# Shaping a nanobody against a bacterial lipocalin-like protein

The starting design is a nanobody that sits mainly on the loops of its target, a bacterial lipocalin-like domain-containing protein.

Target sequence: MRVLLCALIAIASFAGEGFAQTMTLKDQLIGTWIYVSSTAKRDDGTPVPRPSLQGAVTYTADGRFHFITTSTNAPKYASSDSAKPSPEEAMAVASQSIAYTGTYTVDEGTKTIHVNIETSTFPNLVGAPNQRRIVSAISADEMKFTNPRTPAGVTLEIVWKRAK

Starting nanobody: EVQLVESGGGTVQPGGSLRLSCEVSGTISGLTIFGWDRQAPGKQRELVATIERNGKTNYADSVKGRFAISRDKDKNTVYLEMNNLKPEDTAVYYCDVYRYFRPNFLPRESWGQGTQVTVSS

Co-folded model of the target and the binder:
């Protein structure tokens, strides 16, 4: 029995599947994921246009996470002096980024990541209840999760690829 | 606030062409995505085409290869070139703009009063 199992696991085409079958969702999540794309849909299936984004999320083994995305459409400040942006420039740039960090846990049965946001560029997220992400797909190289349906009746799905 | 005024609609025969225009005025800073929706009688409103501020475009499958969206930043005008029009393209066409307050938050959407496009023999 062990010889048969070792032979099946040692086959290169099977090693990835055997590895995934023995790993928890938390184990698969650990590391850094690079933003690929997102889609948003209303309850009736109607798409909501999404801006071009860039960013990453990192999950650590000790239960911490770090998240940042920015819009690739964000204008540069007119001055390279960080002390000189106009209020309008500052608002436009700030509204095109979001970053937060904190702790996470994983519910393996529901494939759900629960986060507690401790620090955020949008302060209203700090300590906010029900911050969770539902993992709909995960492999060695790709991960997809959805945010729960918002009060506006829109579901957001984000596609990530593992950083090299 | 943002004001949107559509023009360029009309009646054409199947296979014909139209160019829709949308003049955008008011508070334009912070607009991220510009687009066109349409609504045919008795049907749900559908997204037809979008253009991001950086020029990236997206199209509904039903119009790919036939419609082209573009934007003139100097005139603050969004265009929809519609070619090889079909009876199923008959609808009221609405110019839309989207303002994102955060990349992962929902946008604030604004749209105009619409312009009628009718494709009939």
């Amino acid at each position: 029995m062990r010889v048969l199992l070792c032979a099946l696991i040692a086959i290169a085409s099977f090693a990835g599947e055997g590895f995934a079958q023995t790993m928890t969702l938390k184990d698969q999540l650990i590391g850094t994921w690079i933003y690929v794309s997102s889609t948003a849909k209303r309850d009736d299936g109607t798409p909501v246009p999404r801006p071009s984004l860039q960013g990453a999320v990192t999950y650590t083994a000790d239960g911490r996470f770090h998240f940042i995305t920015t819009s690739t459409n964000a204008p540069k400040y007119a001055s390279s002096d960080s002390a000189k942006p106009s209020p309008e420039e500052a608002m436009a740039v700030a509204s095109q980024s979001i970053a937060y960090t904190g702790t996470y846990t994983v519910d393996e049965g529901t494939k759900t990541i629960h986060v507690n946001i401790e620090t955020s560029t949008f302060p209203n997220l700090v300590g906010a209840p029900n911050q969770r992400r539902i993992v709909s797909a995960i492999s060695a190289d790709e991960m997809k999760f959805t945010n729960p349906r918002t009060p506006a009746g829109v579901t957001l799905e984000i596609v990530w690829k593992r950083a090299k | 606030e943002v004001q949107l005024v559509e023009s360029g609609g009309g009646t054409v025969q199947p296979g014909g062409s139209l160019r829709l225009s949308c003049e955008v005025s008011g508070t334009i800073s912070g607009l991220t995505i510009f687009g066109w929706d349409r609504q045919a009688p008795g049907k749900q409103r559908e997204l037809v085409a979008t253009i991001e501020r950086n020029g990236k475009t997206n199209y509904a499958d039903s119009v790919k290869g036939r419609f082209a969206i573009s934007r003139d930043k100097d005139k603050n005008t969004v265009y929809l070139e519609m070619n090889n029009l079909k009876p199923e393209d008959t609808a009221v066409y609405y110019c839309d703009v989207y303002r994102y307050f955060r990349p992962n938050f929902l946008p604030r959407e604004s749209w105009g009063q619409g312009t009628q496009v009718t494709v009939s023999s």

Numbering runs sequentially along each chain and follows no antibody scheme. The nanobody's CDR1, CDR2 and framework gather around the target's Pro49 to Ser52 stretch and nearby Asn73. CDR3 extends to the target's Ile98, Phe122 and Val154, and forms a salt bridge with its Arg42.

Every structure and every change in binding described here is computed, not measured. Each round mutates the baseline, the best design so far.

## Round 1

Phe101 in CDR3 only grazes the target's Ser95. What happens with tyrosine in place of Phe101?

Result: Predicted binding is essentially unchanged, and the baseline stays. Tyrosine brushes the target's Ala94 and Ser95, and its added hydroxyl seems to find no useful partner.

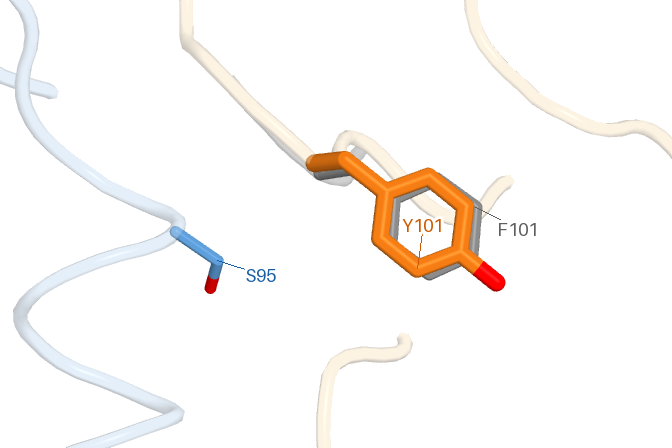
Tyrosine in place of Phe101 beside target Ser95, with the old side chain gray, the new one orange and the target blue. In every panel, a dashed line is a polar contact in that particular model; the description keeps to bonds found in a majority of the models.

## Round 2

In CDR1, Ser29 has no steady contact. In CDR3, Phe101 grazes the target's Ser95, Arg102 rests on its Ile98, and Leu106 on its Val154. What comes of combining arginine in place of Ser29, serine in place of Phe101, alanine in place of Arg102 and isoleucine in place of Leu106?

Result: The set is predicted to strengthen binding and becomes the baseline. Arg29 reaches the target's Glu88, Ser101 still grazes Ser95, and Ile106 lies against Thr150 and Leu156. Ala102 keeps the Ile98 contact and adds a backbone-to-backbone hydrogen bond with Ser95. CDR2 gains hydrogen bonds to the target's Thr72 and Asn73, while the nanobody's Pro103 loses its bond to Arg50. CDR3 may be settling differently, but no single mutation can be credited.

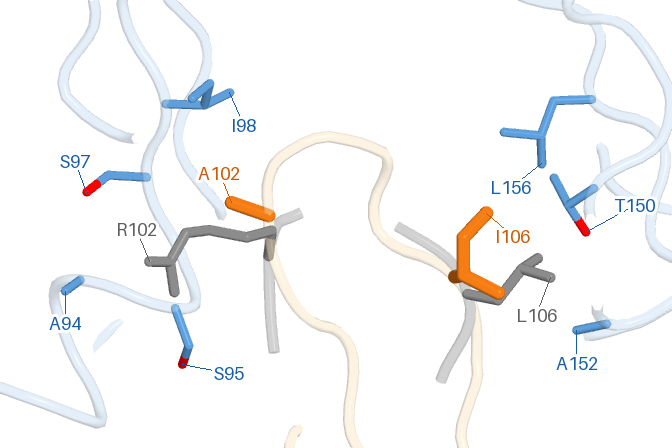
Alanine in place of Arg102 and isoleucine in place of Leu106, with target Ser95, Ile98, Thr150 and Leu156.

## Round 3

Ile33 in CDR1 lies against the target's Pro49, Arg50 and Pro51. How does phenylalanine in place of Ile33 fare?

Result: It scores below the baseline and is dropped. The ring touches the same residues, but the nanobody's Arg53 and Ile106 stop packing against the target's Asn73 and Thr150, respectively. The extra bulk may shift the fit.

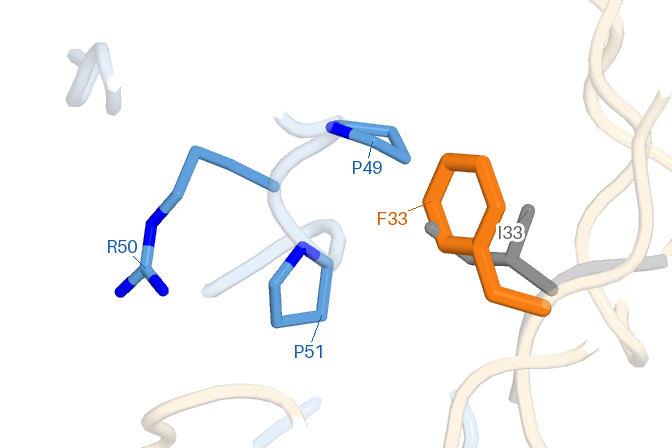
Phenylalanine in place of Ile33, with target Pro49, Arg50 and Pro51.

## Round 4

Tyr98 in CDR3 rests on the target's Pro49. What is the effect of glutamate in place of Tyr98?

Result: The calculation strongly disfavors it and cannot place the nanobody with confidence, so the baseline stands. Aromatic rings pair well with proline, and a carboxylate is probably a poor substitute.

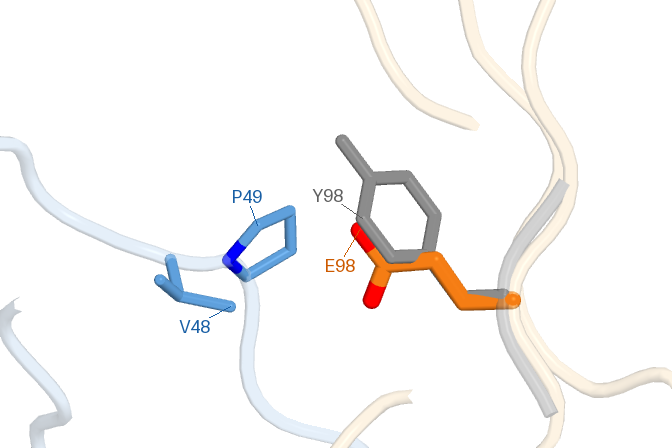
Glutamate in place of Tyr98, laid onto the earlier design's pose near target Val48 and Pro49.

## Round 5

Glu52 in CDR2 hydrogen bonds to the target's Ser52, including its backbone, and to Asn73. What does isoleucine in place of Glu52 do?

Result: Predicted binding is sharply reduced, with no reliable pose, and the mutation is discarded. Isoleucine's side chain cannot form hydrogen bonds, so a polar anchor is likely lost.

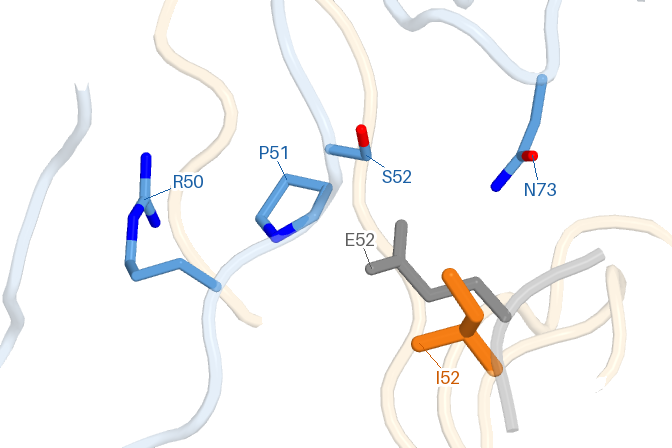
Isoleucine in place of Glu52, with target Pro51, Ser52 and Asn73.

## Round 6

The nanobody's Ile33 covers the target's Pro49 to Pro51. What about lysine in place of Ile33?

Result: This scores far below the baseline, which stays, and its placement is uncertain. A positive charge probably sits badly among prolines and near the target's Arg50. Taken with phenylalanine, this suggests a need for a nonpolar side chain of moderate size.

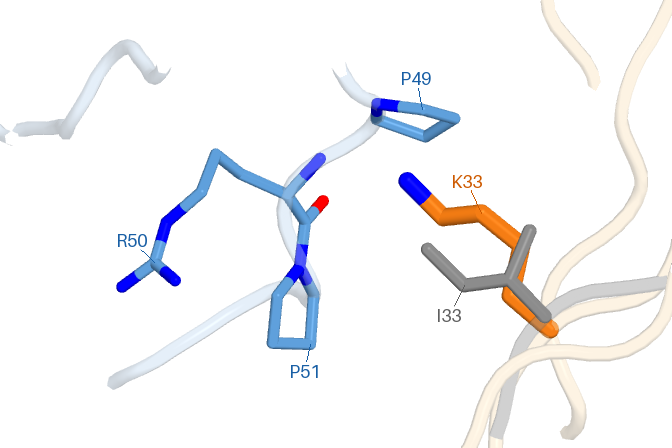
Lysine in place of Ile33, laid onto the earlier design's pose by target Pro49, Arg50 and Pro51.

## Round 7

Tyr100 in CDR3 hydrogen bonds to the backbone of the target's Pro49 and lies against Arg50 and Pro51. How does arginine in place of Tyr100 compare?

Result: It is predicted to weaken binding greatly and is set aside. No dependable pose emerges. Arginine can donate hydrogen bonds, but it lacks the aromatic ring and may be repelled by the target's Arg50.

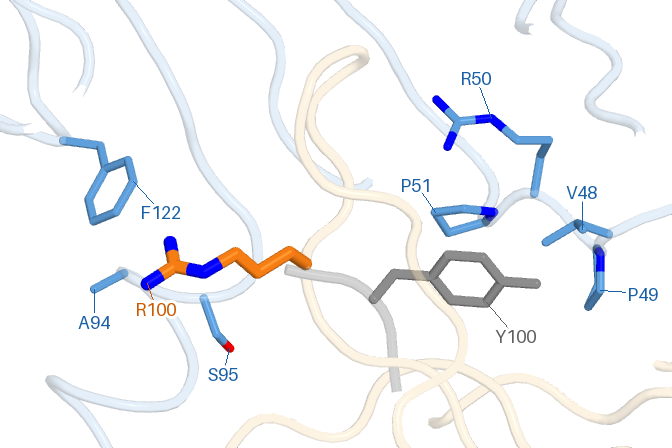
Arginine in place of Tyr100, with target Pro49, Arg50 and Pro51 among the surrounding residues.

## Round 8

Ile106 in CDR3 contacts the target's Thr150 and Leu156. What follows from glutamate in place of Ile106?

Result: Predicted binding is improved, and Glu106 joins the baseline. It only brushes the target's Arg50 and Thr150, so the contacts do not explain the gain. A negative charge near Arg50 may help, although no salt bridge appears.

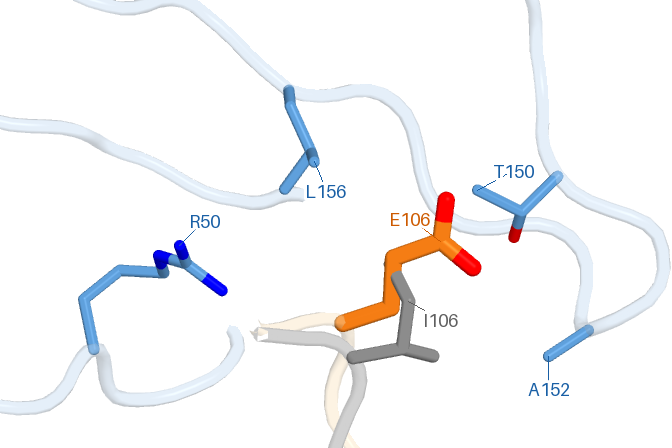
Glutamate in place of Ile106, with target Arg50, Thr150, Ala152 and Leu156.

## Round 9

In this baseline, the nanobody's Tyr100 contacts the target's Pro51, bonds to the Pro49 backbone, and uses its own backbone to bond to Gln96. What happens with proline in place of Tyr100?

Result: The mutation is computed to be highly unfavorable and is not kept. Only the Pro51 contact survives. Proline has neither a hydroxyl nor a backbone NH, which likely accounts for the lost hydrogen bonds.

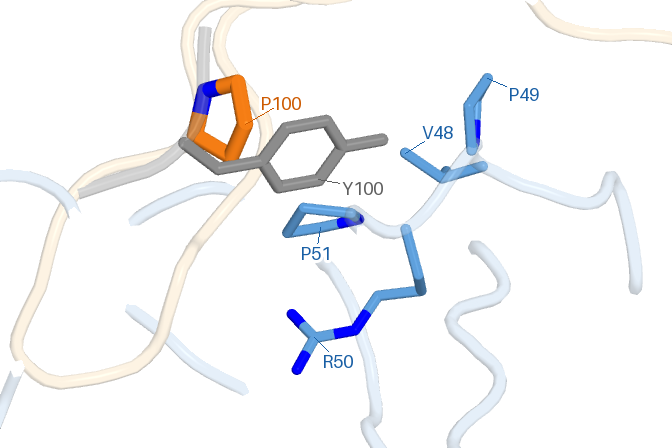
Proline in place of Tyr100, with target Val48 to Pro51.

## Round 10

The nanobody's Tyr100 touches the target's Pro49, Pro51 and Gln96. How does isoleucine in place of Tyr100 do?

Result: It is disfavored by the calculation, so tyrosine stays. The Pro51 contact and Gln96 bond remain, but the Pro49 bond goes. New hydrogen bonds from the nanobody's Lys56 and Glu106 to the target's Ser52 and Thr150, respectively, apparently do not compensate.

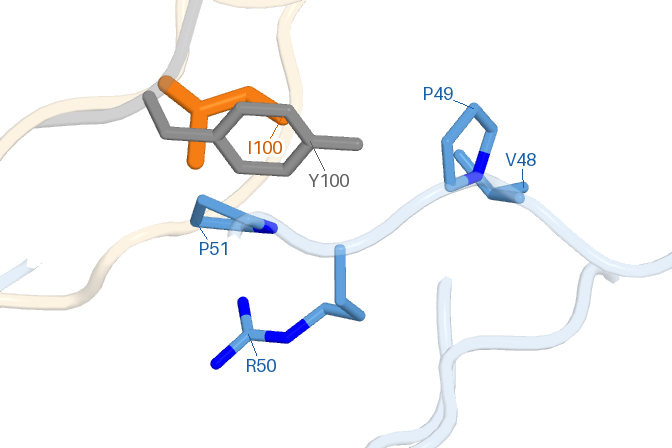
Isoleucine in place of Tyr100, with target Val48 to Pro51.

## Round 11

Asn104 in CDR3 makes only glancing contact with the target's Arg50. What is the effect of glutamate in place of Asn104?

Result: Predicted binding is reduced, and the baseline holds. Glutamate skims the target's Arg50 and Leu156 without forming a salt bridge. The nanobody's Phe105 gains contact with the target's Ile98, but its Tyr100 loses the bond to Gln96. An unpaired charge may unsettle the loop.

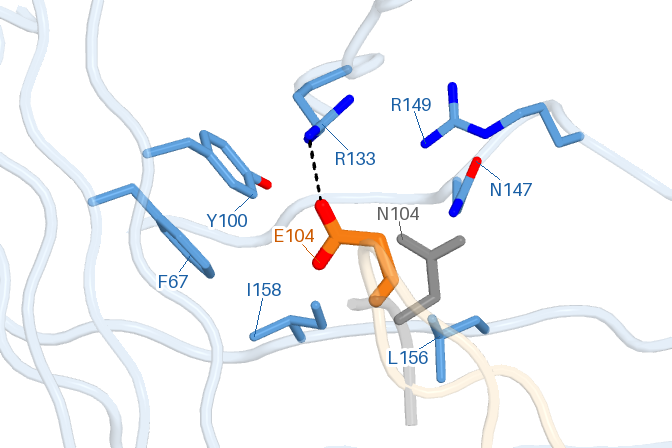
Glutamate in place of Asn104, with target Phe67, Arg133, Arg149 and Leu156 among the residues drawn.

## Round 12

Ala102 in CDR3 pairs its backbone with that of the target's Ser95. What does histidine in place of Ala102 bring?

Result: The variant scores far below the baseline and is dropped. Histidine rests on the target's Ile98, but the Ser95 bond disappears, as does the bond from the nanobody's Tyr100 to Gln96. The original arginine also lacked the Ser95 bond, suggesting that large side chains hold the backbones apart.

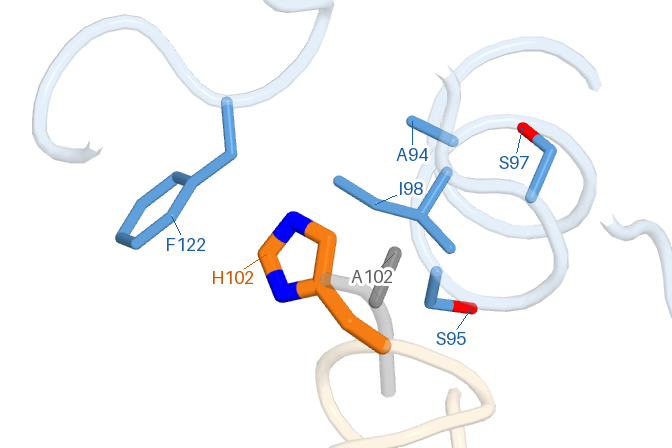
Histidine in place of Ala102, with target Ser95, Ile98 and Phe122.

## Round 13

Pro107 in CDR3 sits against the target's Val48. How does valine in place of Pro107 fare?

Result: It is predicted to weaken binding, so proline remains. Valine still meets Val48, and the nanobody's Lys56 gains a bond to the target's Ser52, leaving the decline unexplained by contacts. Proline's rigidity may help shape CDR3.

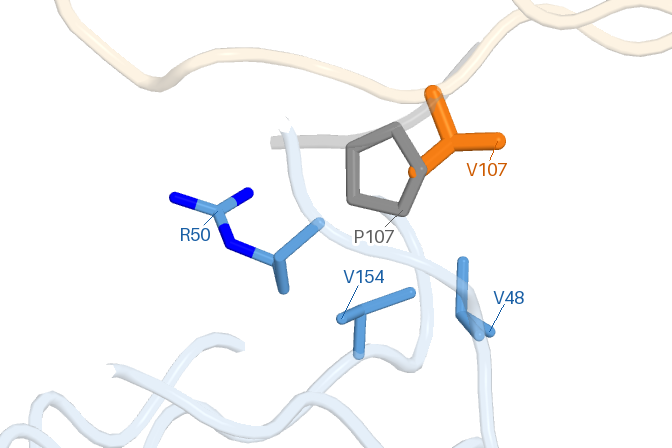
Valine in place of Pro107, with target Val48, Arg50 and Val154.

## Round 14

In CDR3, Pro103 contacts the target's Ile98, Phe122 and Leu125. Phe105 lies against the target's Leu53 and Gln96, and its backbone bonds to Arg50. Pro107 meets the target's Val48, and Glu109 pairs with its Arg42. What comes of glycine in place of Pro103, tryptophan in place of Phe105, alanine in place of Pro107 and leucine in place of Glu109?

Result: The combination is strongly disfavored by the calculation, and none of it carries forward. Gly103, Ala107 and Leu109 make only faint contacts, and the salt bridge is gone. Trp105 moves to the target's Phe67, Leu156 and Ile158. The nanobody's Tyr100 trades its Pro49 and Gln96 bonds for one to Arg50. Removing both prolines may loosen CDR3, but the individual effects cannot be separated.

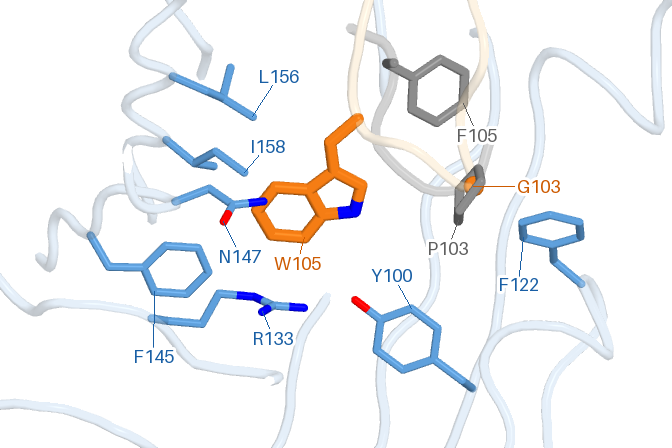
Tryptophan in place of Phe105 and glycine in place of Pro103, with target Phe122, Leu156 and Ile158.

## Round 15

Arg53 in CDR2 hydrogen bonds through its backbone to the target's Asn73. What happens with isoleucine in place of Arg53?

Result: This is computed to be favorable and becomes the baseline. Isoleucine lies against Asn73, and the nanobody's Phe105 gains contact with the target's Thr69, while its Thr32, Ile33 and Leu47 each lose a contact. Arginine's charge had no evident partner, so a compact side chain may fit better, though the mixed contact changes leave the cause unclear.

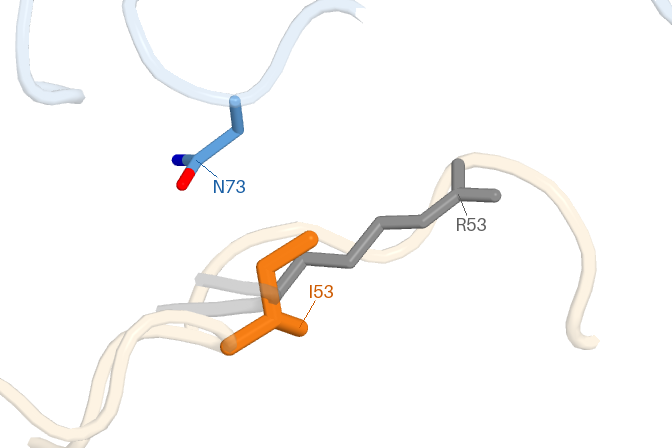
Isoleucine in place of Arg53, beside target Asn73.

## Round 16

The nanobody's Tyr100 still contacts the target's Pro51 and bonds to Pro49 and Gln96. What about alanine in place of Tyr100?

Result: Predicted binding is greatly reduced, and the baseline is retained. Like isoleucine, alanine keeps the Pro51 contact and Gln96 bond but loses the Pro49 bond. Its steeper decline suggests that nonpolar bulk matters alongside tyrosine's hydroxyl.

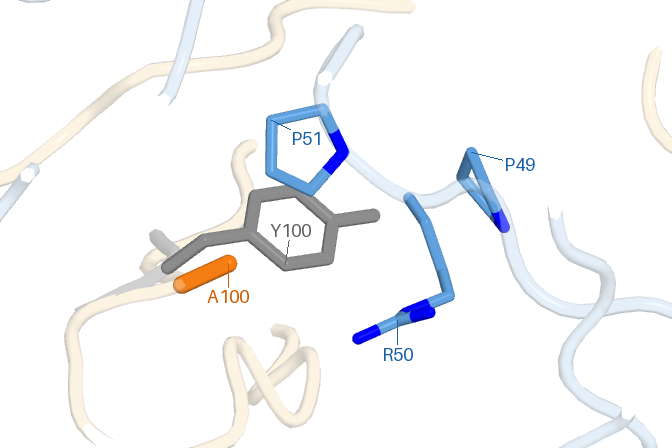
Alanine in place of Tyr100, with target Pro49, Arg50 and Pro51.

## Round 17

In CDR2, Glu52 bonds to the target's Ser52 and Asn73, and Ile53 rests on Asn73. In CDR3, Tyr98 meets the target's Pro49, while Glu106 now lies against Thr150 and Ala152 and bonds to the latter's backbone. What follows from phenylalanine in place of Glu52, histidine in place of Ile53, tryptophan in place of Tyr98 and serine in place of Glu106?

Result: Together they score far below the baseline and are discarded. Trp98 keeps the Pro49 contact, but Phe52 and Ser106 only skim the target, and His53 has no steady partner. Losing the glutamates' hydrogen bonds is a plausible cause, though no mutation is isolated here.

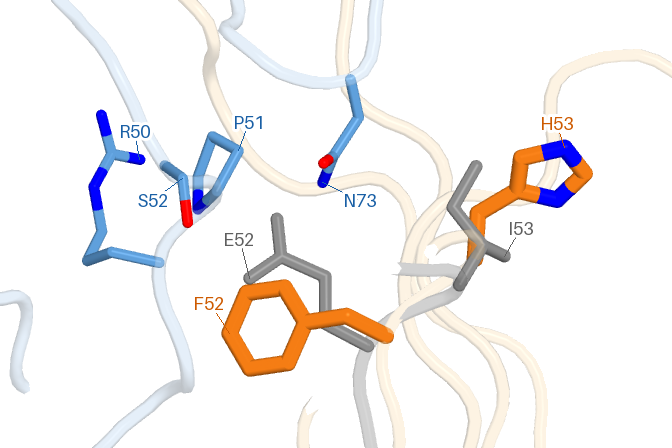
Phenylalanine in place of Glu52 and histidine in place of Ile53, with target Pro51, Ser52 and Asn73.

## The best design

The design from round 15 is the best overall. It scores far above the start, and its interface is predicted with confidence. It carries Arg29, Ile53, Ser101, Ala102 and Glu106.

Final nanobody: EVQLVESGGGTVQPGGSLRLSCEVSGTIRGLTIFGWDRQAPGKQRELVATIEINGKTNYADSVKGRFAISRDKDKNTVYLEMNNLKPEDTAVYYCDVYRYSAPNFEPRESWGQGTQVTVSS

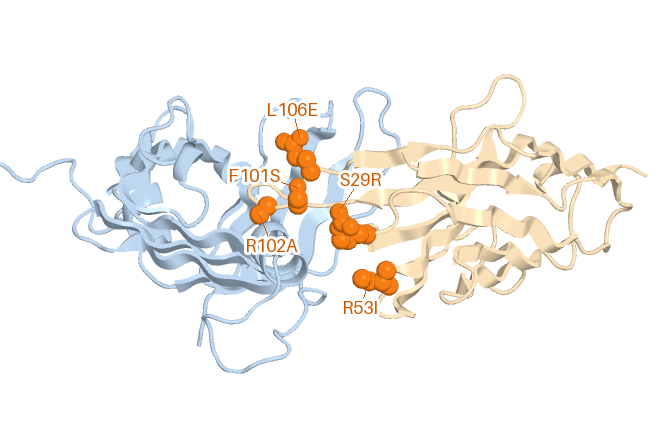
The final complex, with the target pale blue, the nanobody pale orange and side chains that differ from the start as orange spheres.

## What this target wants

The predictions favor a close fit around the target's Pro49 to Pro51. On the nanobody, that means a medium-sized nonpolar residue at 33, an aromatic ring at 98, and tyrosine at 100 for both its bulk and its hydrogen bond. Charged replacements at these positions are strongly disfavored.

In CDR2, they favor glutamate at 52, bonding to the target's Ser52 and Asn73, and isoleucine over arginine at 53. In CDR3, they favor a small residue at 102 that lets the backbone reach the target's Ser95, glutamate over isoleucine at 106, and proline at 107. The nanobody's Pro103, Phe105 and Glu109 supply further packing and the salt bridge to the target's Arg42, though none is tested alone.

The calculations argue against extra bulk at nanobody positions 33 and 102, a nonpolar residue at 52, glutamate at 104, and any of the tested replacements for Tyr100.